Target, a toxin from Eggerthellaceae (possibly a single domain of it): MDDIIVHPHSLKHGLTKEDVAYAWNNFARKRPRGDDYWVALGFDGKGREVELVAAVLADGTLLLIHAKTPATKKFKKELGYGRR

Starting antibody Fv: VH: QVQLVESGGGVVRPGRSLRLSCAASGFTSNNDPMNWVRQAPGKGLEWVAHINDDGSKKYYRDSVKGRFTISRDDSKNTLYLQMNSLRTEDTAVYYCARLYEERPPGIYYAEKKVVWGLGTTVTVSS VL: DIVMTQSPLSLSVTPGEPASISCRSSQSVVKSYGFNLLDWYLQKPGHSPQLLIYLADTRASGVPDRFSGSGSGTEYTLKISRVEAEDVGVYYCMQILQNPITFGQGTKLEIK

Folding the sequences together gives this model.
């Protein structure tokens, strides 16, 4: 996983820049969401699941814009995690 | 350190073709997103085309769609712009630009970096 | 296409004095989650462009702190607190919200 620019908006759910950067660098699964986003499930330094969204900008800039723990059931379904 | 050098420019008549190259050196590895940007004499900057990191997505300004093709050969660390059916309004200096994210020492998140080449001149005239 | 309009198109500044350049977009360049997709570039005479400011207000690496960016939505400003001789060149704003990527017309900065 390459380094990513962390946008302050990704911190609005109480995670620090440290937490979100760690979680992005330790993702378990990543999928595209349309042409403009990546969605990922990562883990913070305490092993908590963190849902992550990165935007792919028109010039190719990769920007982390959302991080939240715990990951929602809806988000995990988008990443292809099944029942159980 | 890191460097981009364009080549393949020249003087051609309308309707002809040119292939521009952008050779990268000093980069350690990585497929970075790349763009072509042009500048007509005495004019401002104009975006031309974009290719993503693995070449799976390509975008063009409307005025060049169907005539220009962006491509990359990562084994040669080279970006290309094939320009067909050239028109006088395509006359410009053409720059390649390579975008990447780099984390400075002691910082947890990356900064945006964009490296530009020196440019290569394309002149389309009757 | 998003049209980017800069003003002024030219300015002449006494060294040590401030300069301000405006950029207006024909539609908002704010993406979901409220970030401004507007970059600033400087092209010094005889050189290729260099990134100054990205995401409206973040200085690129190595850019002096006399450069600052601000704005949101459709209106953005680049400020130089004290112009130096090395600041001469043409300044461009650029939106990266959507293809086609578009630049402003450029603002030529000269020293009086």
């Amino acid at each position: 996983m390459d380094d990513i620019i962390v946008h302050p908006h990704s911190l609005k759910h109480g995670l620090t820049k440290e937490d979100v950067a760690y979680a992005w660098n330790n993702f378990a699964r990543k999928r595209p969401r349309g042409d403009d986003y990546w969605v990922a499930l990562g883990f913070d330094g305490k092993g908590r699941e963190v849902e992550l969204v990165a935007a792919v900008l028109a010039d190719g800039t990769l920007l982390l814009i959302h991080a939240k723990t715990p990951a929602t059931k809806k988000f995990k379904k988008e990443l292809g995690y099944g029942r159980r | 350190q890191v460097q981009l050098v364009e080549s393949g420019g020249g003087v051609v008549r309308p309707g002809r073709s040119l292939r521009l190259s952008c050779a990268a050196s000093g980069f350690t590895s990585n497929n970075d997103p790349m763009n072509w940007v042009r500048q007509a004499p005495g004019k401002g900057l104009e975006w031309v085309a974009h290719i993503n990191d693995d070449g799976s997505k390509k975008y063009y300004r409307d005025s060049v769609k169907g005539r220009f093709t962006i491509s990359r050969d990562d084994s040669k660390n080279t970006l290309y712009l094939q320009m067909n059916s050239l028109r006088t309004e395509d006359t410009a200096v053409y720059y390649c630009a390579r975008l990447y994210e780099e984390r400075p020492p002691g910082i947890y998140y990356a900064e945006k970096k964009v490296v530009w080449g020196l440019g290569t001149t394309v002149t389309v005239s009757s | 296409d998003i049209v980017m309009t800069q003003s002024p198109l030219s300015l002449s500044v006494t060294p040590g004095e401030p300069a301000s350049i405006s950029c207006r977009s024909s539609q908002s360049v704010v993406k979901s989650y409220g970030f401004n997709l507007l970059d600033w570039y400087l092209q010094k005479p005889g050189h290729s462009p260099q990134l100054l400011i990205y995401l409206a207000d973040t200085r690129a690496s190595g850019v002096p702190d006399r450069f600052s960016g601000s704005g949101s939505g459709t209106e953005y400003t680049l400020k130089i607190s004290r112009v130096e001789a090395e600041d001469v060149g043409v300044y461009y704003c650029m939106q990266i919200l959507q293809n086609p990527i578009t630049f402003g017309q450029g603002t030529k900065l000269e020293i009086k």

The site combined target strands (I5 to H7, Y37, and much of A55 to I65), a helical face from K17 to N25, and loops bearing the acidic residues D3, D35 and D59. Binder residues are prefixed H: for the heavy chain or L: for the light chain, and unprefixed residues belong to the target. Numbering is sequential along each chain and follows no antibody scheme. All structures and binding effects described here were computed, and none was measured. Each variant was compared with the working design, meaning the best design up to that point.

The first variant was H:E101->K in CDR-H3, where the glutamate had rested against I5 and L62 and hydrogen-bonded to the L62 backbone. Predicted affinity increased, and this became the working design. The lysine lay against D3 instead and bonded to its backbone, while H:Y108 and H:Y109 both reached A21. Replacing a negative charge with a positive one probably suited this acidic end of the target.

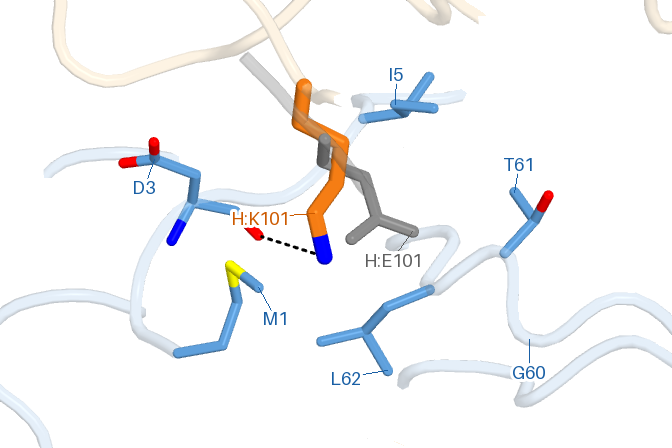
H:E101->K with M1, D3, I5, G60, T61 and L62, showing the old side chain in gray, the new one in orange and target residues in blue. Only one of the repeated predictions is pictured each time, with dashes for its possible hydrogen bonds; the text follows the consensus of the predictions, so the two can differ.

H:D32->I + H:K112->R changed a CDR-H1 aspartate with no stable target contact and a CDR-H3 lysine that touched I5, formed a salt bridge with D59 and hydrogen-bonded to T61. Predicted binding was much weaker. The arginine kept those interactions and the isoleucine made none, so the contacts did not explain the loss or show which swap caused it.

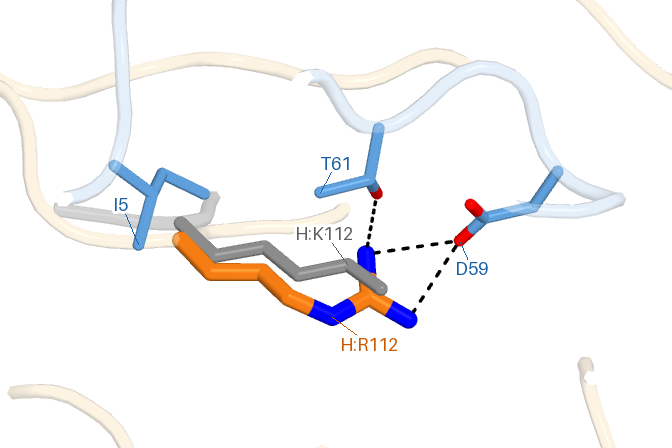
H:K112->R beside I5, D59 and T61.

In CDR-L3, L:I96->V shortened a residue that sat against L57 and D59 and shared a backbone hydrogen bond with A58. Predicted affinity was essentially unchanged, and the isoleucine stayed. Valine preserved all these contacts, which suggested that the extra carbon contributed little.

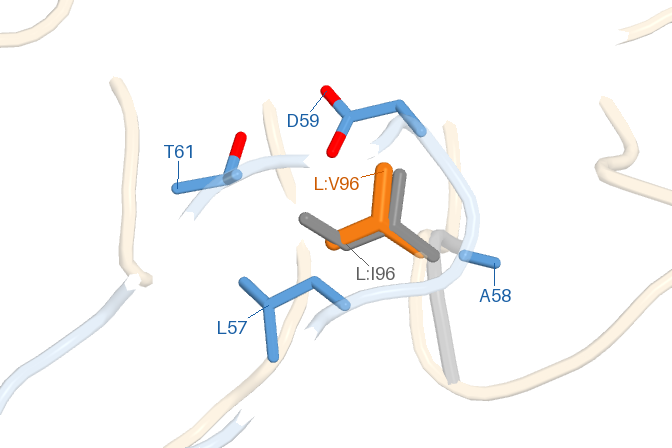
L:I96->V with L57, A58, D59 and T61.

H:N35->L + H:H50->R altered two neighbors of D59: the CDR-H1 asparagine had bonded to its backbone, and the CDR-H2 histidine had leaned on it. Predicted binding stayed about level, and the pair was not kept. The leucine only grazed D59, whereas the arginine lay along A58 to G60 and bonded to the A58 backbone. A gain may have offset a loss, or both may have mattered little.

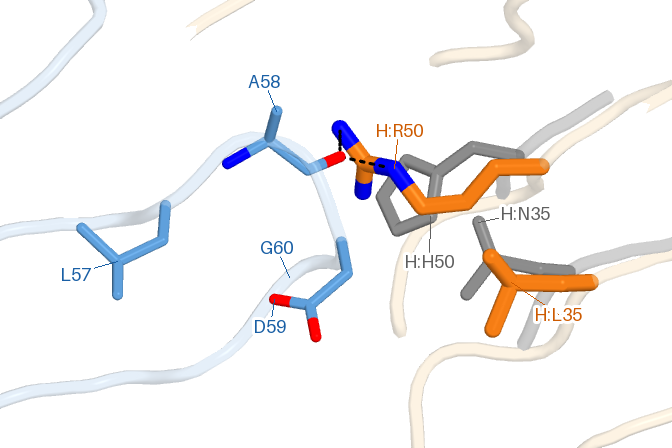
H:N35->L + H:H50->R near L57, A58, D59 and G60.

Next came H:L99->A + L:Y54->R, at a CDR-H3 leucine resting on G60 and a framework tyrosine that scarcely reached I5. Predicted affinity decreased sharply. The alanine made only glancing contact with D59 and T61, and the arginine remained at the fringe of I5. Lost nonpolar bulk beside the D59 loop was a plausible cause, although the new framework charge could also have contributed.

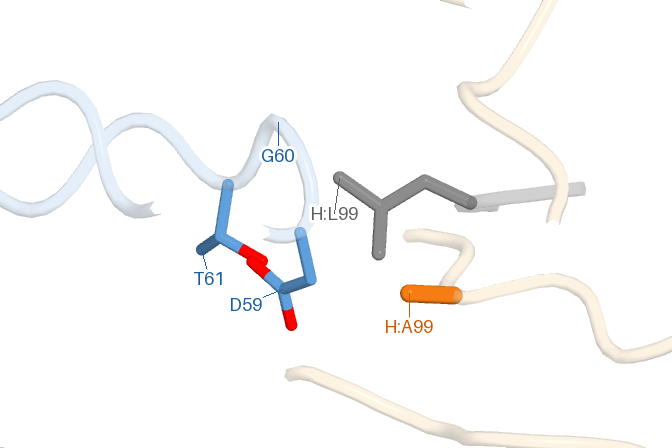
H:L99->A next to D59, G60 and T61.

H:I107->R + L:N99->H replaced a CDR-H3 isoleucine without a lasting contact and a CDR-L3 asparagine that just brushed A58. Predicted binding was stronger, and both swaps entered the working design. The histidine settled against A58 and hydrogen-bonded to its backbone. The arginine lightly touched E18, to which neighboring H:Y108 gained a backbone hydrogen bond. Either the closer fit at A58 or the positive charge near E18 could have been responsible.

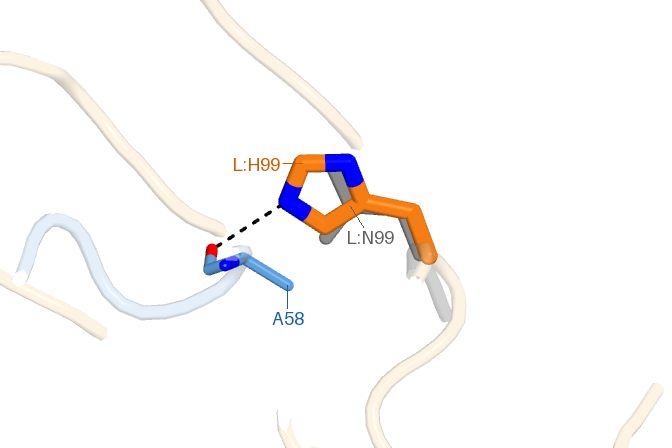
L:N99->H beside A58.

In H:K112->E + L:L55->F, the lysine had engaged I5, D59 and T61, and the CDR-L2 leucine had contacted L63. A large decrease in predicted affinity followed. The binder shifted on the target, the glutamate held no stable contact, and the phenylalanine lay on I5 and L57. H:N35 and H:H50 also lost hold of D59. Turning a salt bridge into a pairing of like charges probably hurt, though its effect was not separated from that of the larger ring.

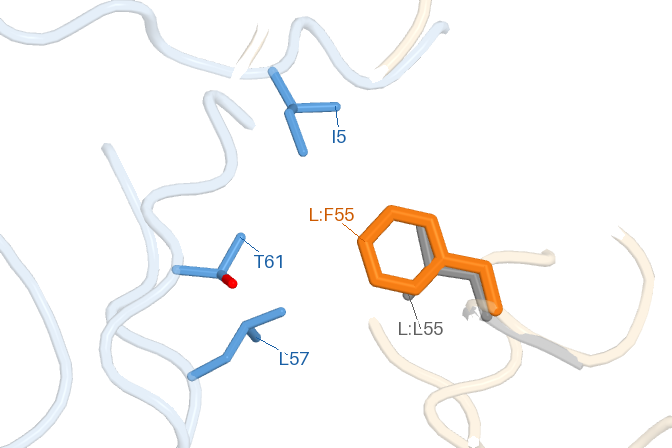
L:L55->F with I5, L57 and T61, the old binder superimposed on the new pose.

H:R103->K + L:Y33->F made two conservative swaps. The CDR-H3 arginine had touched M1 and formed a salt bridge with D3, while the CDR-L1 tyrosine had met H9, I65 and H66, with a backbone hydrogen bond to H9. Predicted affinity hardly moved, so neither was adopted. The lysine still touched D3 and the phenylalanine still covered H9 and I65, suggesting that a positive charge and an aromatic ring preserved what mattered.

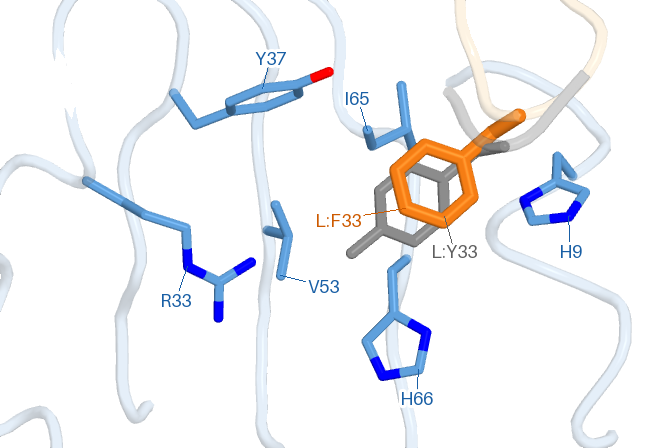
L:Y33->F among H9, R33, Y37, V53, I65 and H66.

H:Y109->D put an acid in place of a CDR-H3 tyrosine that lay against K17. Predicted binding was comparable, and the working design kept its tyrosine. The aspartate contacted V6 and formed a salt bridge with K17, but H:Y108 lost its backbone hydrogen bonds to E18 and N25, and H:R107 came near the like charge of K17. These changes may have canceled out.

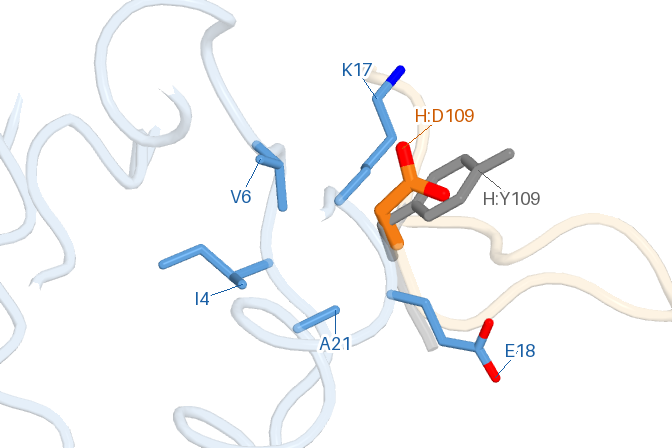
H:Y109->D with I4, V6, K17, E18 and A21.

H:S29->K + L:F35->A involved a CDR-H1 serine with no regular partner and a CDR-L1 phenylalanine spread over H7, L63 and I65. The pair increased predicted affinity and was carried forward. The lysine formed a salt bridge with D3. The alanine retained only H7, while L:Y33 gained A55 and L:K31 let go of D36 and Y37. The added charge pairing may have outweighed the lost ring, or the smaller residue may have let CDR-L1 settle better; neither swap was tried alone.

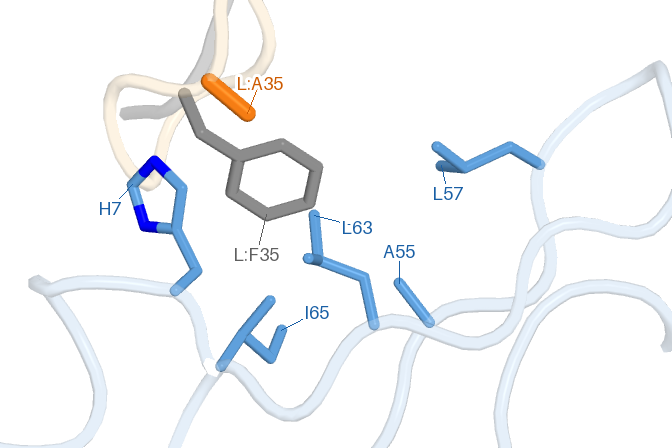
L:F35->A with H7, A55, L57, L63 and I65.

Both swaps in H:H50->Y + H:K57->L fell in CDR-H2, where the histidine had touched D59 and the lysine had held D35 through a salt bridge and a bond to its backbone. There was no appreciable change in predicted binding, and the working design stood. The tyrosine covered D59 and G60, and the leucine hardly reached D35. The D35 interactions were apparently either dispensable or made up for by the tyrosine.

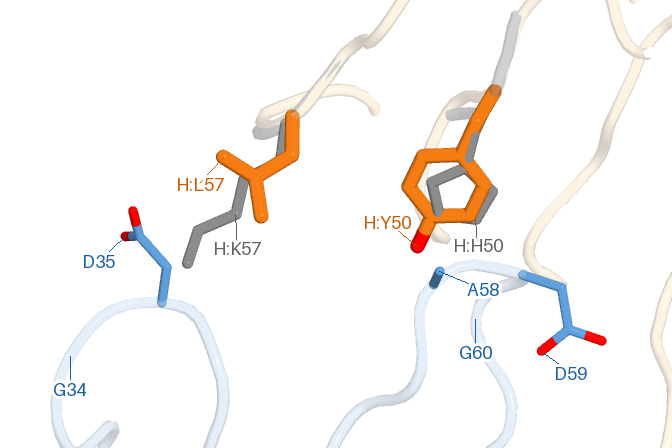
H:H50->Y + H:K57->L near G34, D35, A58, D59 and G60.

H:R103->Y + L:A35->V replaced the arginine lying against D3 and the alanine touching H7. Predicted binding was weaker. The tyrosine contacted M1 and D3 and the valine H7 and I65, but H:K57 lost its salt bridge and H:Y108 its backbone bonds to E18 and N25. Removing a positive charge near D3, or adding a branched residue to CDR-L1, may have cost more than the added contact returned.

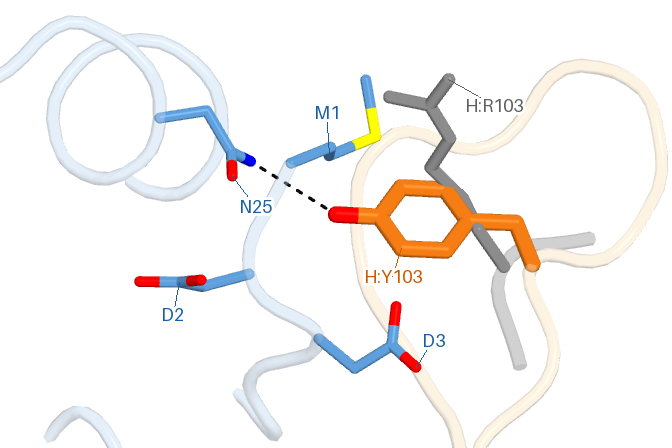
H:R103->Y with M1, D2, D3 and N25.

The single swap H:H50->T placed a smaller polar residue where the histidine had met D59. Predicted affinity held steady, and the swap was not retained. Threonine touched D59 as well, so this contact did not appear to need a ring.

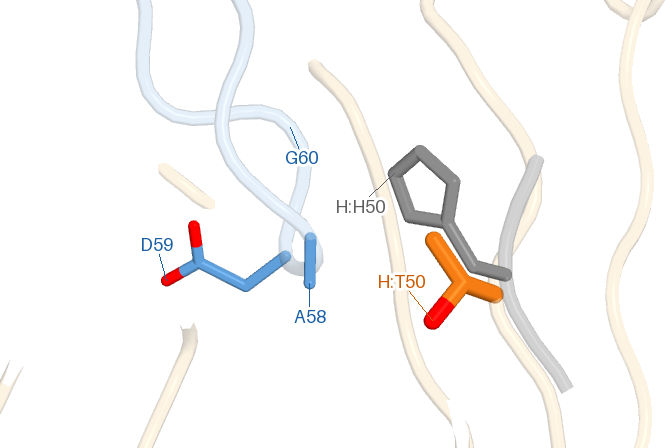
H:H50->T beside A58, D59 and G60.

H:H50->V + L:L55->F changed the same histidine next to D59, along with the leucine on L63. Predicted affinity decreased. The valine kept the D59 contact and the phenylalanine reached both L57 and L63, while CDR-L1 contacts rearranged and L:Y33 lost A55. The phenylalanine was the likelier cause, since both variants containing it fared worse and other replacements of H:H50 were tolerated, but it was not tested alone.

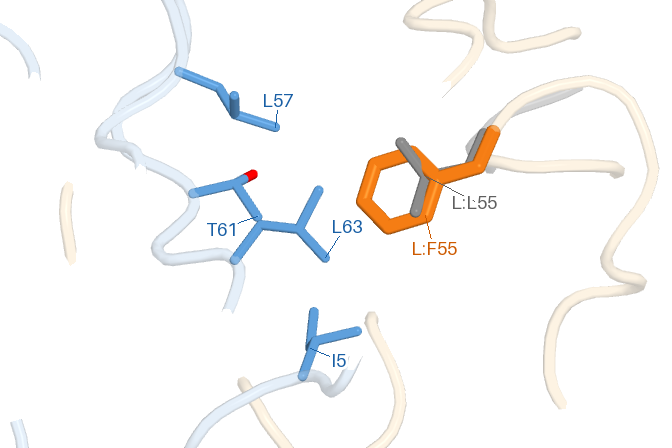
L:L55->F with I5, L57, T61 and L63.

In H:K57->L + L:I101->V, the lysine had been paired with D35, and the CDR-L3 isoleucine had rested on A58 and D59. Predicted binding was much the same, leaving the working design as it was. The leucine touched D35 without polar bonds, and the valine kept only A58. This again suggested that the D35 salt bridge added little.

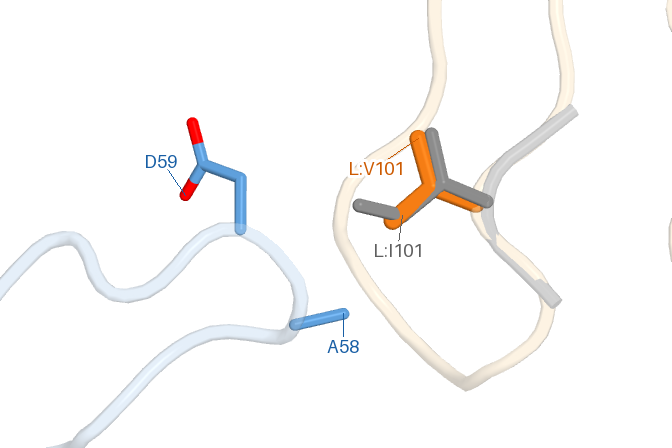
L:I101->V next to A58 and D59.

L:D39->N neutralized a CDR-L1 aspartate that sat close to the like charge of D59. The result was weaker predicted binding. The asparagine made only marginal contact with D59, while L:K31 and L:S32 picked up contacts around Y37 and L:Y33 lost A55. Simple charge repulsion did not explain this outcome; the aspartate may have helped hold its own loop in shape.

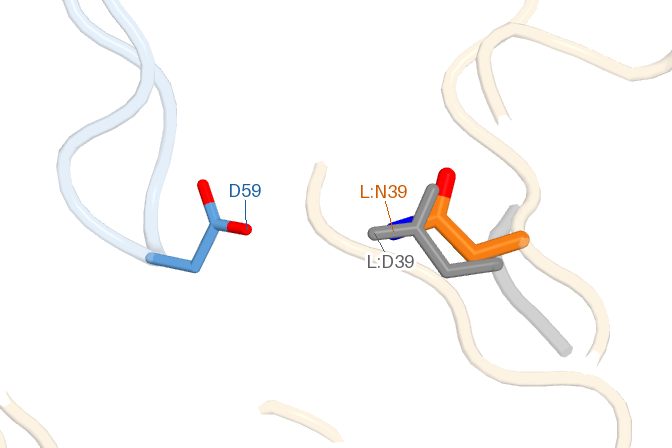
L:D39->N beside D59.

H:K57->N + H:Y109->N replaced the lysine bonded to D35 and the tyrosine lying on K17 and E18. Predicted binding was far weaker. Neither asparagine kept a stable contact, the binder moved, and the bonds from H:K29 and H:K101 to D3 and from H:N35 to D59 disappeared. Each position had tolerated a different swap, so releasing both contacts at once may have unsettled the pose.

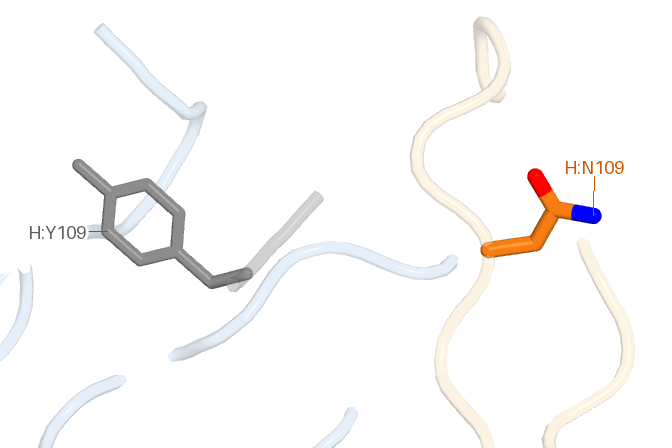
H:Y109->N with the old binder superimposed on the new pose and no target residue near enough to draw.

The best design overall carried H:S29->K + H:E101->K + H:I107->R + L:F35->A + L:N99->H, and its predicted binding was much stronger than that of the start.

Final design: VH: QVQLVESGGGVVRPGRSLRLSCAASGFTKNNDPMNWVRQAPGKGLEWVAHINDDGSKKYYRDSVKGRFTISRDDSKNTLYLQMNSLRTEDTAVYYCARLYKERPPGRYYAEKKVVWGLGTTVTVSS VL: DIVMTQSPLSLSVTPGEPASISCRSSQSVVKSYGANLLDWYLQKPGHSPQLLIYLADTRASGVPDRFSGSGSGTEYTLKISRVEAEDVGVYYCMQILQHPITFGQGTKLEIK

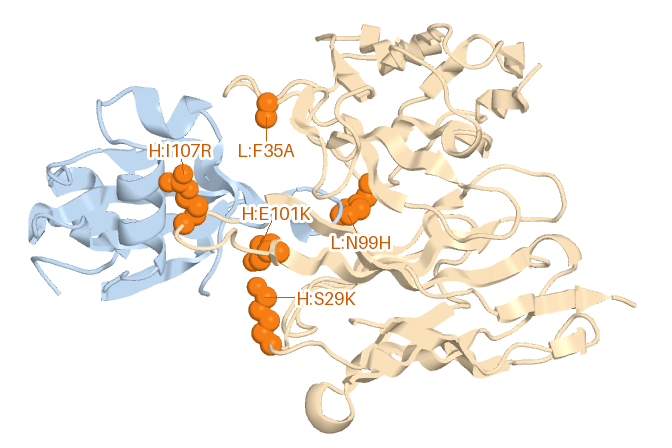
The whole final complex, with the target in pale blue, the binder in pale orange and side chains that differ from the start as orange spheres.

The predictions favored positive side chains facing the target's acidic residues: H:K29, H:K101 and H:R103 around D3, H:R107 at E18, and H:K112 at D59. Of these, only H:K101 had its benefit isolated by a single swap. Around A58 to T61, they favored a close fit from H:L99 and an aliphatic residue at L:96, with hydrogen bonds to the A58 backbone from L:I96 and L:H99. H:Y108 and H:Y109 covered the helix, and H:A110 paired with the I4 backbone. The surface around H7, L63 and I65 was best served by an aromatic ring at L:33, a small residue at L:35 and leucine at L:55.

H:50 accepted varied side chains, and leucine at H:57, aspartate at H:109 and valine at L:96 or L:101 were tolerated. The predictions argued against neutralizing L:D39 with asparagine, despite its closeness to D59. On the less direct evidence of paired swaps, they also disfavored replacing H:K112 (even with arginine), trimming H:L99, placing an aromatic ring at L:55 or H:103, and giving up the contacts of H:57 and H:109 together.